The target was a GNAT family N-acetyltransferase from Alteromonadales. Its site consisted of one face of a helix, the strands beside it, the loop following it and the N-terminus.

Target sequence: MKTISPSVATYNELRKKVGWGNTSPEQAKTALNNSLFHVIAISNEEVIGMARVIGDGAMFFYIQDLVVDPSFQRKGVGGMLMQKIESYLVKSALPGVTIGLLSAKGKENFYQRYGYNVRDGSLLGLGMCKFIE

Starting antibody Fv: VH: QVQLVESGGGVVQPGRSLRLSCAASGFTFSKESMHWVRQAPGKGLEWVAVIFRNASNKYSVDSVKGRFTISRDNSKNTLFLQMNSLRAEDTAVYYCAKDLNPNSADYDMDVWGQGTTVTVSS VL: QSVLTQPPSVSAAPGQKVTISCSGSSSYIEFYDFSWYQQLPGTAPKLLIYDDDKRPSGIPDRFSGSKSGTSTTLGITGLQTGDEADYYCGTDDTSTFSFVFGGGTKLTVL

Predicted structure:
Amino acid sequence: MKTISPSVATYNELRKKVGWGNTSPEQAKTALNNSLFHVIAISNEEVIGMARVIGDGAMFFYIQDLVVDPSFQRKGVGGMLMQKIESYLVKSALPGVTIGLLSAKGKENFYQRYGYNVRDGSLLGLGMCKFIE
Amino acid sequence: QVQLVESGGGVVQPGRSLRLSCAASGFTFSKESMHWVRQAPGKGLEWVAVIFRNASNKYSVDSVKGRFTISRDNSKNTLFLQMNSLRAEDTAVYYCAKDLNPNSADYDMDVWGQGTTVTVSS
Amino acid sequence: QSVLTQPPSVSAAPGQKVTISCSGSSSYIEFYDFSWYQQLPGTAPKLLIYDDDKRPSGIPDRFSGSKSGTSTTLGITGLQTGDEADYYCGTDDTSTFSFVFGGGTKLTVL
Repeated sequence: MKTISPSVATYNELRKKVGWGNTSPEQAKTALNNSLFHVIAISNEEVIGMARVIGDGAMFFYIQDLVVDPSFQRKGVGGMLMQKIESYLVKSALPGVTIGLLSAKGKENFYQRYGYNVRDGSLLGLGMCKFIE
Repeated sequence: QVQLVESGGGVVQPGRSLRLSCAASGFTFSKESMHWVRQAPGKGLEWVAVIFRNASNKYSVDSVKGRFTISRDNSKNTLFLQMNSLRAEDTAVYYCAKDLNPNSADYDMDVWGQGTTVTVSS
Repeated sequence: QSVLTQPPSVSAAPGQKVTISCSGSSSYIEFYDFSWYQQLPGTAPKLLIYDDDKRPSGIPDRFSGSKSGTSTTLGITGLQTGDEADYYCGTDDTSTFSFVFGGGTKLTVL
């Protein structure tokens, strides 16, 4: 694991491999430059997974782009990426911080193992998102 | 100059307690992750514990869990190791160390004190 | 439970090159970042290499780190008698927020 940003090309290629949308090189560059923390997984000199944290560095942190190359899935790489994210957050987050994410469908149990709660609308409202077209 | 100075070592009987201190200077102590590392006579290095900026976030090696507690006092720039129920195998030189980068996911101990010796014997 | 294995000792003549290996499970070596520490006789350890191949300020470039296959390696060129020390590899275990040192390698400069 390296705690560095992927290149724009690598970032877009990994997203394409898991069926996520296209991002212009300019928009991807801006997104990567504005992240608080990056981690990449490398196997045989090839980047096979990534994850990042965005936010204000003080009150709100958000986990984004946790992606593993399909050929390397179910080998613990996603857990290793998440553990690096958690190590960063343990070092960086003070009491009172909120850490958020939107789970891919069917991956909620993965994040719950790290103490992330599903918001079901009973105590706190549901998660909300809007896609700009 | 970044400096760490350990104190509080000594000779104690098994089952007794000791508290080690590490005085820090030359950096913003409250922003740094801090470690304890020990070395038994003639042996290699063994990592003991870490404490983060949020002092409630602290972790230790299994062999000392429940017996040793790492803590910090940011107003005095001081790191502590409370060692209870000491055993002969806890005999070692104890070093404190500063982590290189508090915003990294990795542990890299870049500044070390000179150590304080703890001897546990009858 | 991951044990980092180092040879107990290595030796070389002044001016020569030496390498010190640190071995572990293939998943550890492949996905974990390694650091190297020097301990001169009677002194505290000193960080030589972090993040597999980076040197802190003040560490000369004759010290290098690399990773290949199932091992990570410290390289020392232009050996000096003052390089005679114990050398430890180490890595963090993020699943437990802990750190593991290798068993150490004693370098003798003959």

Residues were numbered sequentially along each chain, without an antibody numbering scheme. The target helix presented M80, K84, S87, V90 and K91, and the neighbouring strands supplied F37, A41, S43 and I48. In the starting design, the heavy-chain loops lay mainly around target K84, V90 and K91, while the light-chain loops stretched from the helix across the strands to target M1 and K2.

All structures and binding outcomes came from computed models of the complex, and none was measured. Each round was compared with the parent, meaning the best design up to that point.

## Round 1

The replacements heavy-chain S33->R / heavy-chain Y59->K / light-chain D51->L made predicted affinity fall sharply, and the starting design remained the parent. Heavy-chain S33 and Y59 had only grazed target K91 and V90, respectively, whereas light-chain D51 had held target K2 with a salt bridge and a backbone hydrogen bond.

The variant could not be placed reliably on the target. Adding two positive charges and removing a negative one probably suited this lysine-rich site poorly, although the three effects could not be separated.

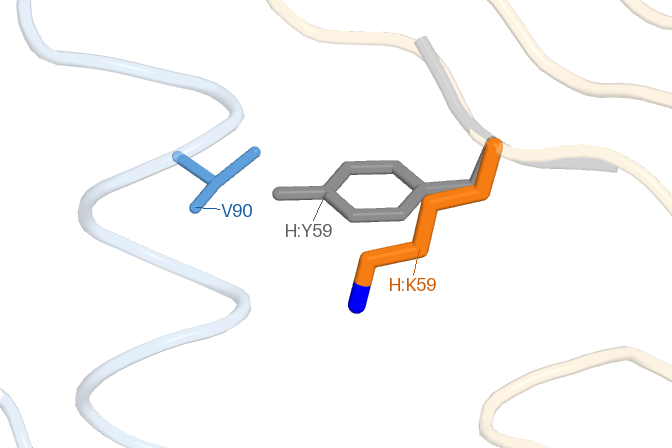
Heavy-chain Y59->K near target V90, with the variant laid onto the parent's pose, the old side chain in gray, the new one in orange and the target in blue. These views use one predicted model apiece and draw its polar contacts as dashes; the text goes by what most predictions agree on, which may be fewer bonds.

## Round 2

Heavy-chain R53->E was predicted to be harmful and was not kept. In the parent, this CDR-H2 arginine lay at the edge of contact with target K91, S92 and L94. The glutamate variant gave no dependable model of the complex. Such light contacts did not explain the loss, but the result suggested that being near a target lysine was not enough to make an acid useful.

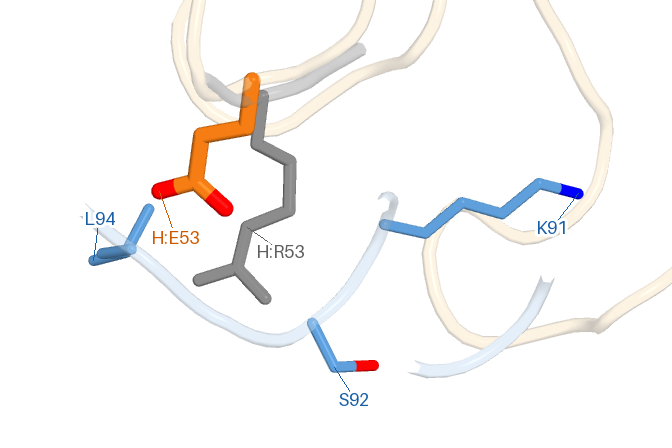
Heavy-chain R53->E with target K91, S92 and L94.

## Round 3

With light-chain I29->A / D33->S, computed binding went up, and both replacements entered the parent. Position 29 in CDR-L1 made no consistent target contact as either residue. Light-chain D33 had formed a salt bridge with target K2, while the serine merely brushed target M1.

Two contacts appeared nearby: light-chain Y28 settled against target M80, and light-chain F31 reached target I42. The smaller side chains may have let the loop fit its aromatic rings more closely to this hydrophobic patch, outweighing the lost salt bridge. Neither replacement was tested alone.

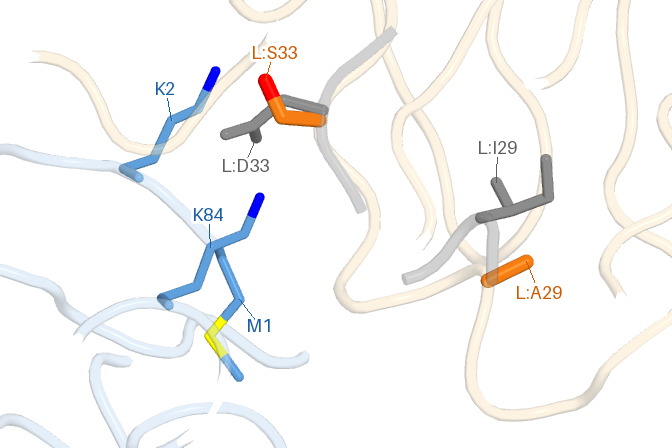
Light-chain I29->A / D33->S with target M1, K2 and K84.

## Round 4

The variant heavy-chain R53->M / heavy-chain P102->W / light-chain D52->E was far inferior by the score, so the parent stood. In that parent, heavy-chain R53 donated a hydrogen bond to the backbone of target S92, and heavy-chain P102 skimmed target K91 and S92. Light-chain D52 rested against target K2 and formed a salt bridge with it.

No trustworthy binding arrangement emerged for the variant. Methionine could not supply the arginine's hydrogen bond, tryptophan may have crowded or reshaped CDR-H3, and the longer acid may have met the lysine less well. Any of these could have contributed.

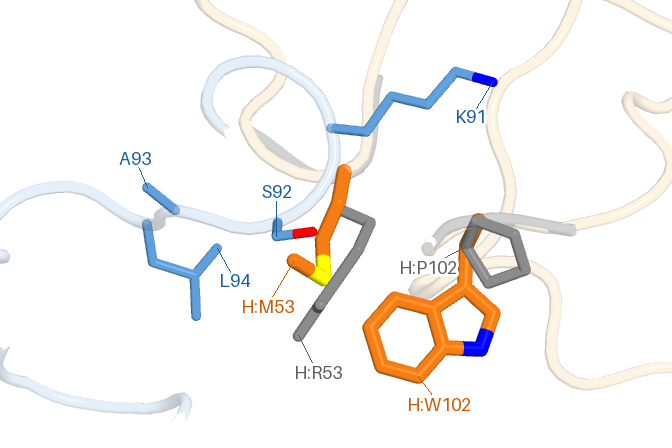
Heavy-chain R53->M / P102->W with target K91, S92, A93 and L94.

## Round 5

Heavy-chain N103->L / light-chain F97->L had a strongly negative predicted effect and was discarded. Heavy-chain N103 had made marginal contact with target F37, Y88 and S92, and light-chain F97 had covered E86, S87 and V90 on the target helix.

The variant's position was too uncertain for new contacts to be read. Leucine may have covered the helix less fully than the aromatic ring, or CDR-H3 may have needed its polar asparagine.

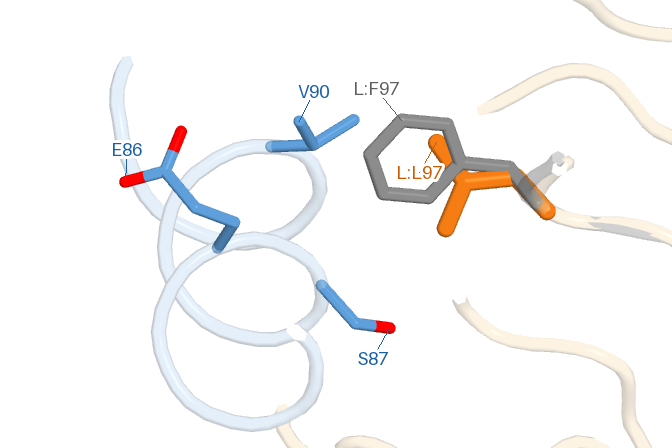
Light-chain F97->L with target E86, S87 and V90.

## Round 6

After heavy-chain A105->N / light-chain E30->F, computed binding went down steeply, and neither replacement was retained. The methyl group of heavy-chain A105 had fitted against target F37 and K84. Light-chain E30 had lain against target S43 and hydrogen-bonded to it.

The variant had no reliable docked position. Asparagine put a larger, polar group into what appeared to be a tight space, and the phenylalanine side chain could not reproduce the glutamate's hydrogen bond, so either was a plausible cause.

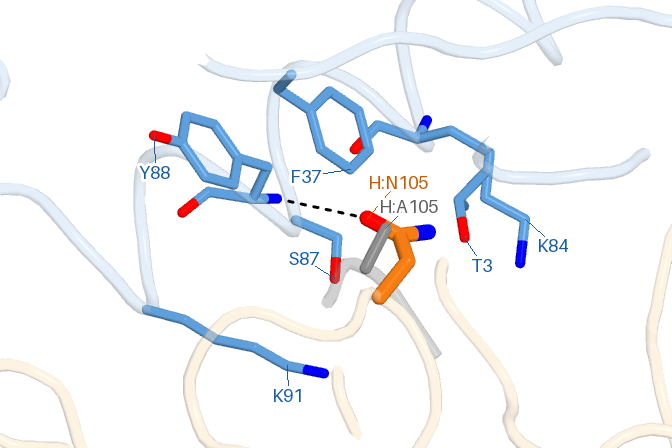
Heavy-chain A105->N with surrounding target residues, including F37, K84, S87 and Y88.

## Round 7

Light-chain Y28->K / D92->T / S95->A was superior by the score and became the parent. Light-chain K28 kept the tyrosine's contact with target M80 but lacked its hydrogen bond to the backbone of target K75. Light-chain T92 gave up the aspartate's salt bridge with target K84, and light-chain A95 remained at the fringe of target Q83. The contact between light-chain F31 and target I42 also disappeared.

These losses did not account for the improvement. They did indicate that the lost contacts were dispensable in this combination, in which heavy-chain D106 still paired with target K84.

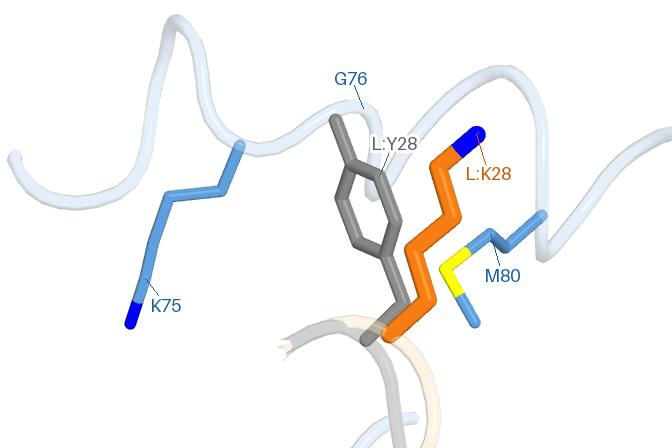
Light-chain Y28->K with target K75, G76 and M80.

## Round 8

Light-chain K28->R / E30->D lowered predicted affinity and left the parent unchanged. The arginine kept contact with target M80, reached G76 and hydrogen-bonded to the backbone of K75. The aspartate lost both the packing and the hydrogen bond with target S43, and was only just in reach of target M1. Elsewhere, light-chain S33 gained a hydrogen bond to the backbone of target M1, while light-chain F31 lost target I48.

Both replacements preserved charge, which pointed to geometry. Aspartate was probably too short to reach target S43, though a cost from the arginine could not be excluded.

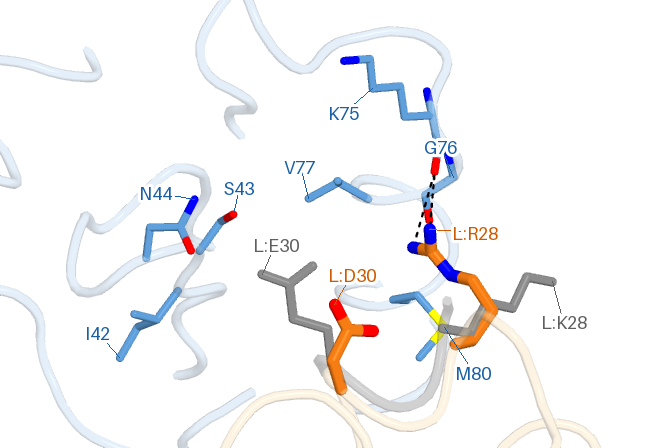
Light-chain K28->R / E30->D with target residues including S43, K75, G76 and M80.

## Round 9

Heavy-chain D106->L was predicted to be very harmful and was set aside. This CDR-H3 position kept its backbone hydrogen bond to target K91 but lost its salt bridge with target K84. A new hydrogen bond between light-chain S33 and the backbone of target M1 did not compensate. With light-chain D92 already gone, leucine probably left target K84 at the interface without a neutralizing partner.

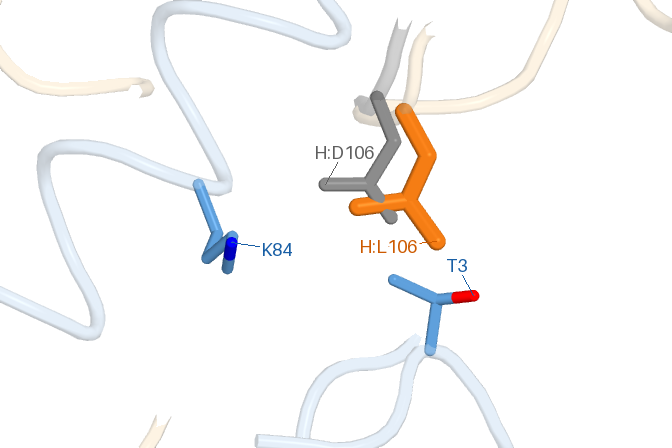
Heavy-chain D106->L with target T3 and K84.

## Round 10

With heavy-chain D106->Q, predicted affinity fell a long way, and the parent kept its aspartate. That residue had linked target K84 and K91, whereas the glutamine variant yielded no convincing complex. Glutamine offered hydrogen bonding but was longer and uncharged. Together with the leucine result, this suggested that the position needed a negative charge, perhaps on a short side chain.

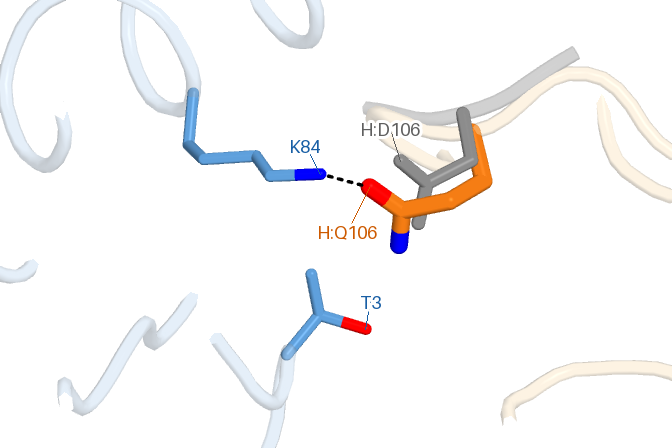
Heavy-chain D106->Q with target T3 and K84.

## Round 11

For heavy-chain A55->P, the predicted effect was positive, and the proline was carried forward. Neither residue made a lasting contact with the target, so direct interactions offered no explanation. By restricting the backbone, proline may have steadied the CDR-H2 turn that presented heavy-chain R53, N54 and N57 to the target.

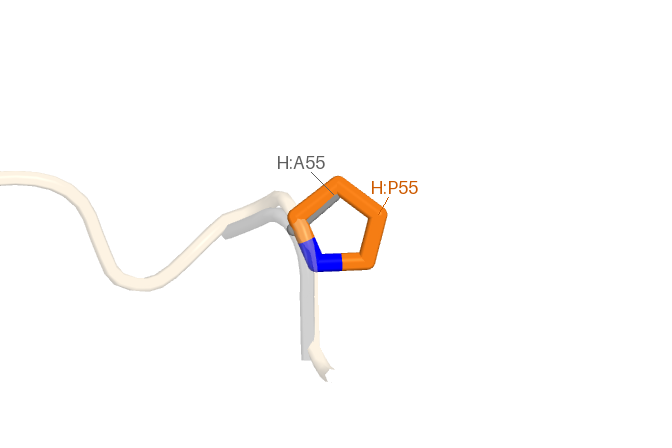
Heavy-chain A55->P, with no target residue close enough to be drawn.

## Round 12

Heavy-chain N57->D / heavy-chain D99->G / light-chain F97->A was greatly inferior by the score and was dropped. In the parent, heavy-chain N57 touched target V90 and hydrogen-bonded to its backbone, heavy-chain D99 formed a salt bridge with target K91, and light-chain F97 lay across target E86, S87 and V90.

The variant could not be positioned with confidence. It had lost a hydrogen-bond donor, a charge partner and an aromatic surface along the same helix. That probably explained the decline, although each replacement's share remained unknown.

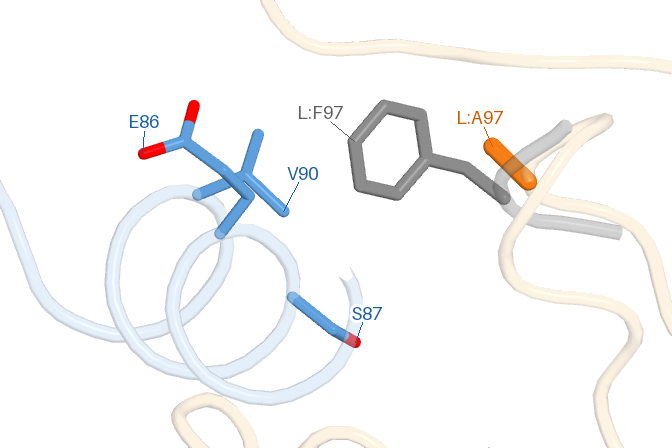
Light-chain F97->A with target E86, S87 and V90, shown with the variant laid onto the parent's pose.

## Round 13

Combining heavy-chain N54->D / light-chain D52->W / light-chain A95->R sent computed binding down, and the parent was retained. Heavy-chain D54 touched target P95 as the asparagine had, and light-chain R95 made fuller contact with target Q83 than the alanine. Light-chain W52 leaned on target K2 in place of the former salt bridge.

Light-chain D53 took over the pairing with target K2, but light-chain D51 lost its backbone hydrogen bond to that lysine. Heavy-chain R53 also lost a hydrogen bond to the backbone of target K91. The disturbed polar contacts may have cost more than the added packing returned.

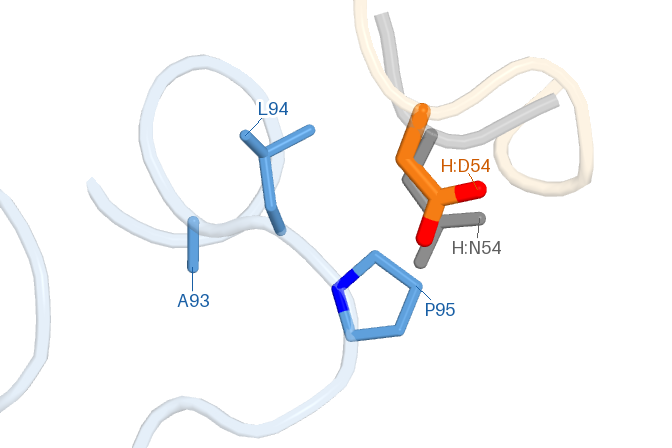
Heavy-chain N54->D with target A93, L94 and P95.

## Round 14

Heavy-chain F52->A was predicted to be helpful and joined the parent. The phenylalanine had pressed against target V90 and K91, which the alanine scarcely reached. Heavy-chain Y59 now packed against target V90 instead. This single replacement suggested that the bulky ring, despite its contacts, had kept neighbouring residues from settling onto the end of the helix.

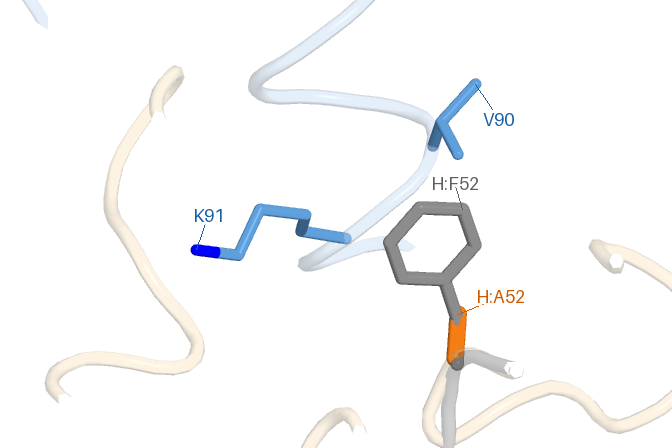
Heavy-chain F52->A with target V90 and K91.

## Round 15

Heavy-chain N57->W produced a large fall in predicted affinity and was not adopted. Tryptophan spread over target L89, V90 and A93, but the asparagine's hydrogen bond to the V90 backbone was lost. Heavy-chain A52 gained contact with target V90 as heavy-chain Y59 lost it, and heavy-chain S104 bonded to target K91 through its backbone instead of its side chain.

The wider hydrophobic contact apparently could not make up for the missing hydrogen bond and the rearranged neighbours.

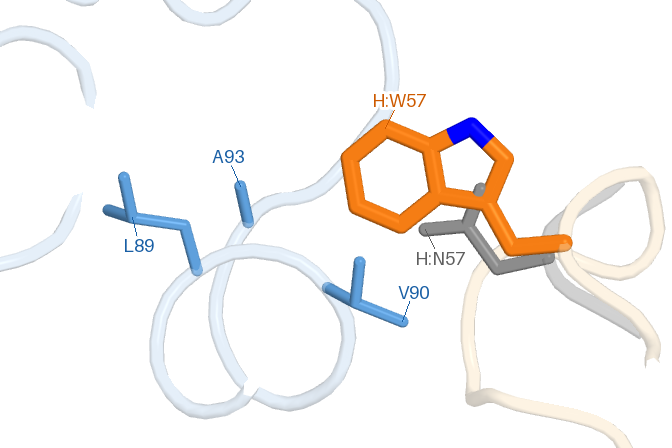
Heavy-chain N57->W with target L89, V90 and A93.

## Round 16

The predicted effect of heavy-chain A105->R was strongly negative, and alanine stayed. It had nestled among target F37, K84 and Y88 while its backbone hydrogen-bonded to target S87. No reliable complex was obtained with arginine, which was probably too large for this recess and brought positive charge close to target K84. A size limit also fitted the asparagine variant in round 6, although that one carried a second replacement.

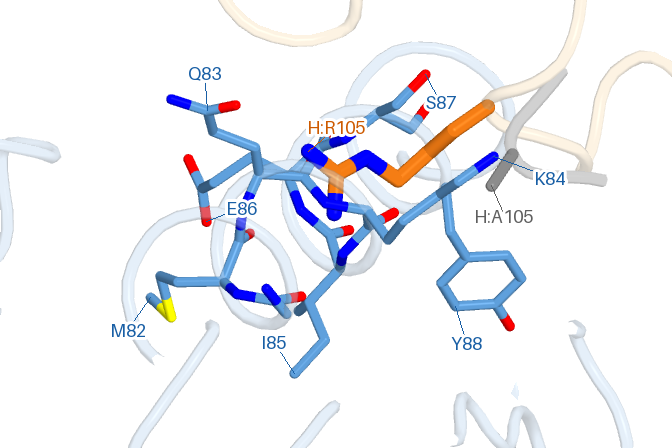
Heavy-chain A105->R with target L81 through Y88, shown with the variant laid onto the parent's pose.

## The resulting design

The best design was the one from round 14. It carried heavy-chain F52->A / A55->P and light-chain Y28->K / I29->A / D33->S / D92->T / S95->A. It was far superior to the starting design by the score, and its interface was predicted with confidence.

Final sequence: VH: QVQLVESGGGVVQPGRSLRLSCAASGFTFSKESMHWVRQAPGKGLEWVAVIARNPSNKYSVDSVKGRFTISRDNSKNTLFLQMNSLRAEDTAVYYCAKDLNPNSADYDMDVWGQGTTVTVSS VL: QSVLTQPPSVSAAPGQKVTISCSGSSSKAEFYSFSWYQQLPGTAPKLLIYDDDKRPSGIPDRFSGSKSGTSTTLGITGLQTGDEADYYCGTTDTATFSFVFGGGTKLTVL

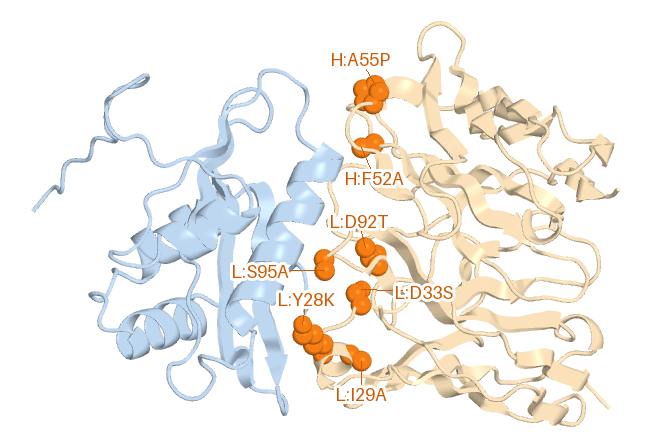
The whole final complex, with the target in pale blue, the binder in pale orange and the side chains that differ from the start as orange spheres.

## What the predictions favored

The predictions favored a well-placed acid for each of three target lysines: heavy-chain D106 for K84, heavy-chain D99 for K91 and light-chain D52 for K2. The evidence was strongest for heavy-chain D106, the only one replaced alone. The additional acids at light-chain 33 and 92 were dispensable in the combinations tried.

Favored packing matched side-chain size to the local surface. Aromatic light-chain F31 covered target M1, A41, I48 and M80, and light-chain F97 covered the helix, although the first was never varied and the second never alone. Small residues suited heavy-chain 105, beside target F37 and Y88, and heavy-chain 52, where alanine apparently let heavy-chain Y59 reach target V90. Proline was preferred to alanine at heavy-chain 55, away from direct contact.

At the edges, the models favored hydrogen-bond donors at heavy-chain 53 and 57 for the backbone of target S92 and V90, and probably an acceptor with glutamate's reach at light-chain 30 for target S43. They argued against neutralizing heavy-chain D106, reversing the charge of heavy-chain R53, enlarging heavy-chain A105 or trading the hydrogen bond of heavy-chain N57 for hydrophobic bulk.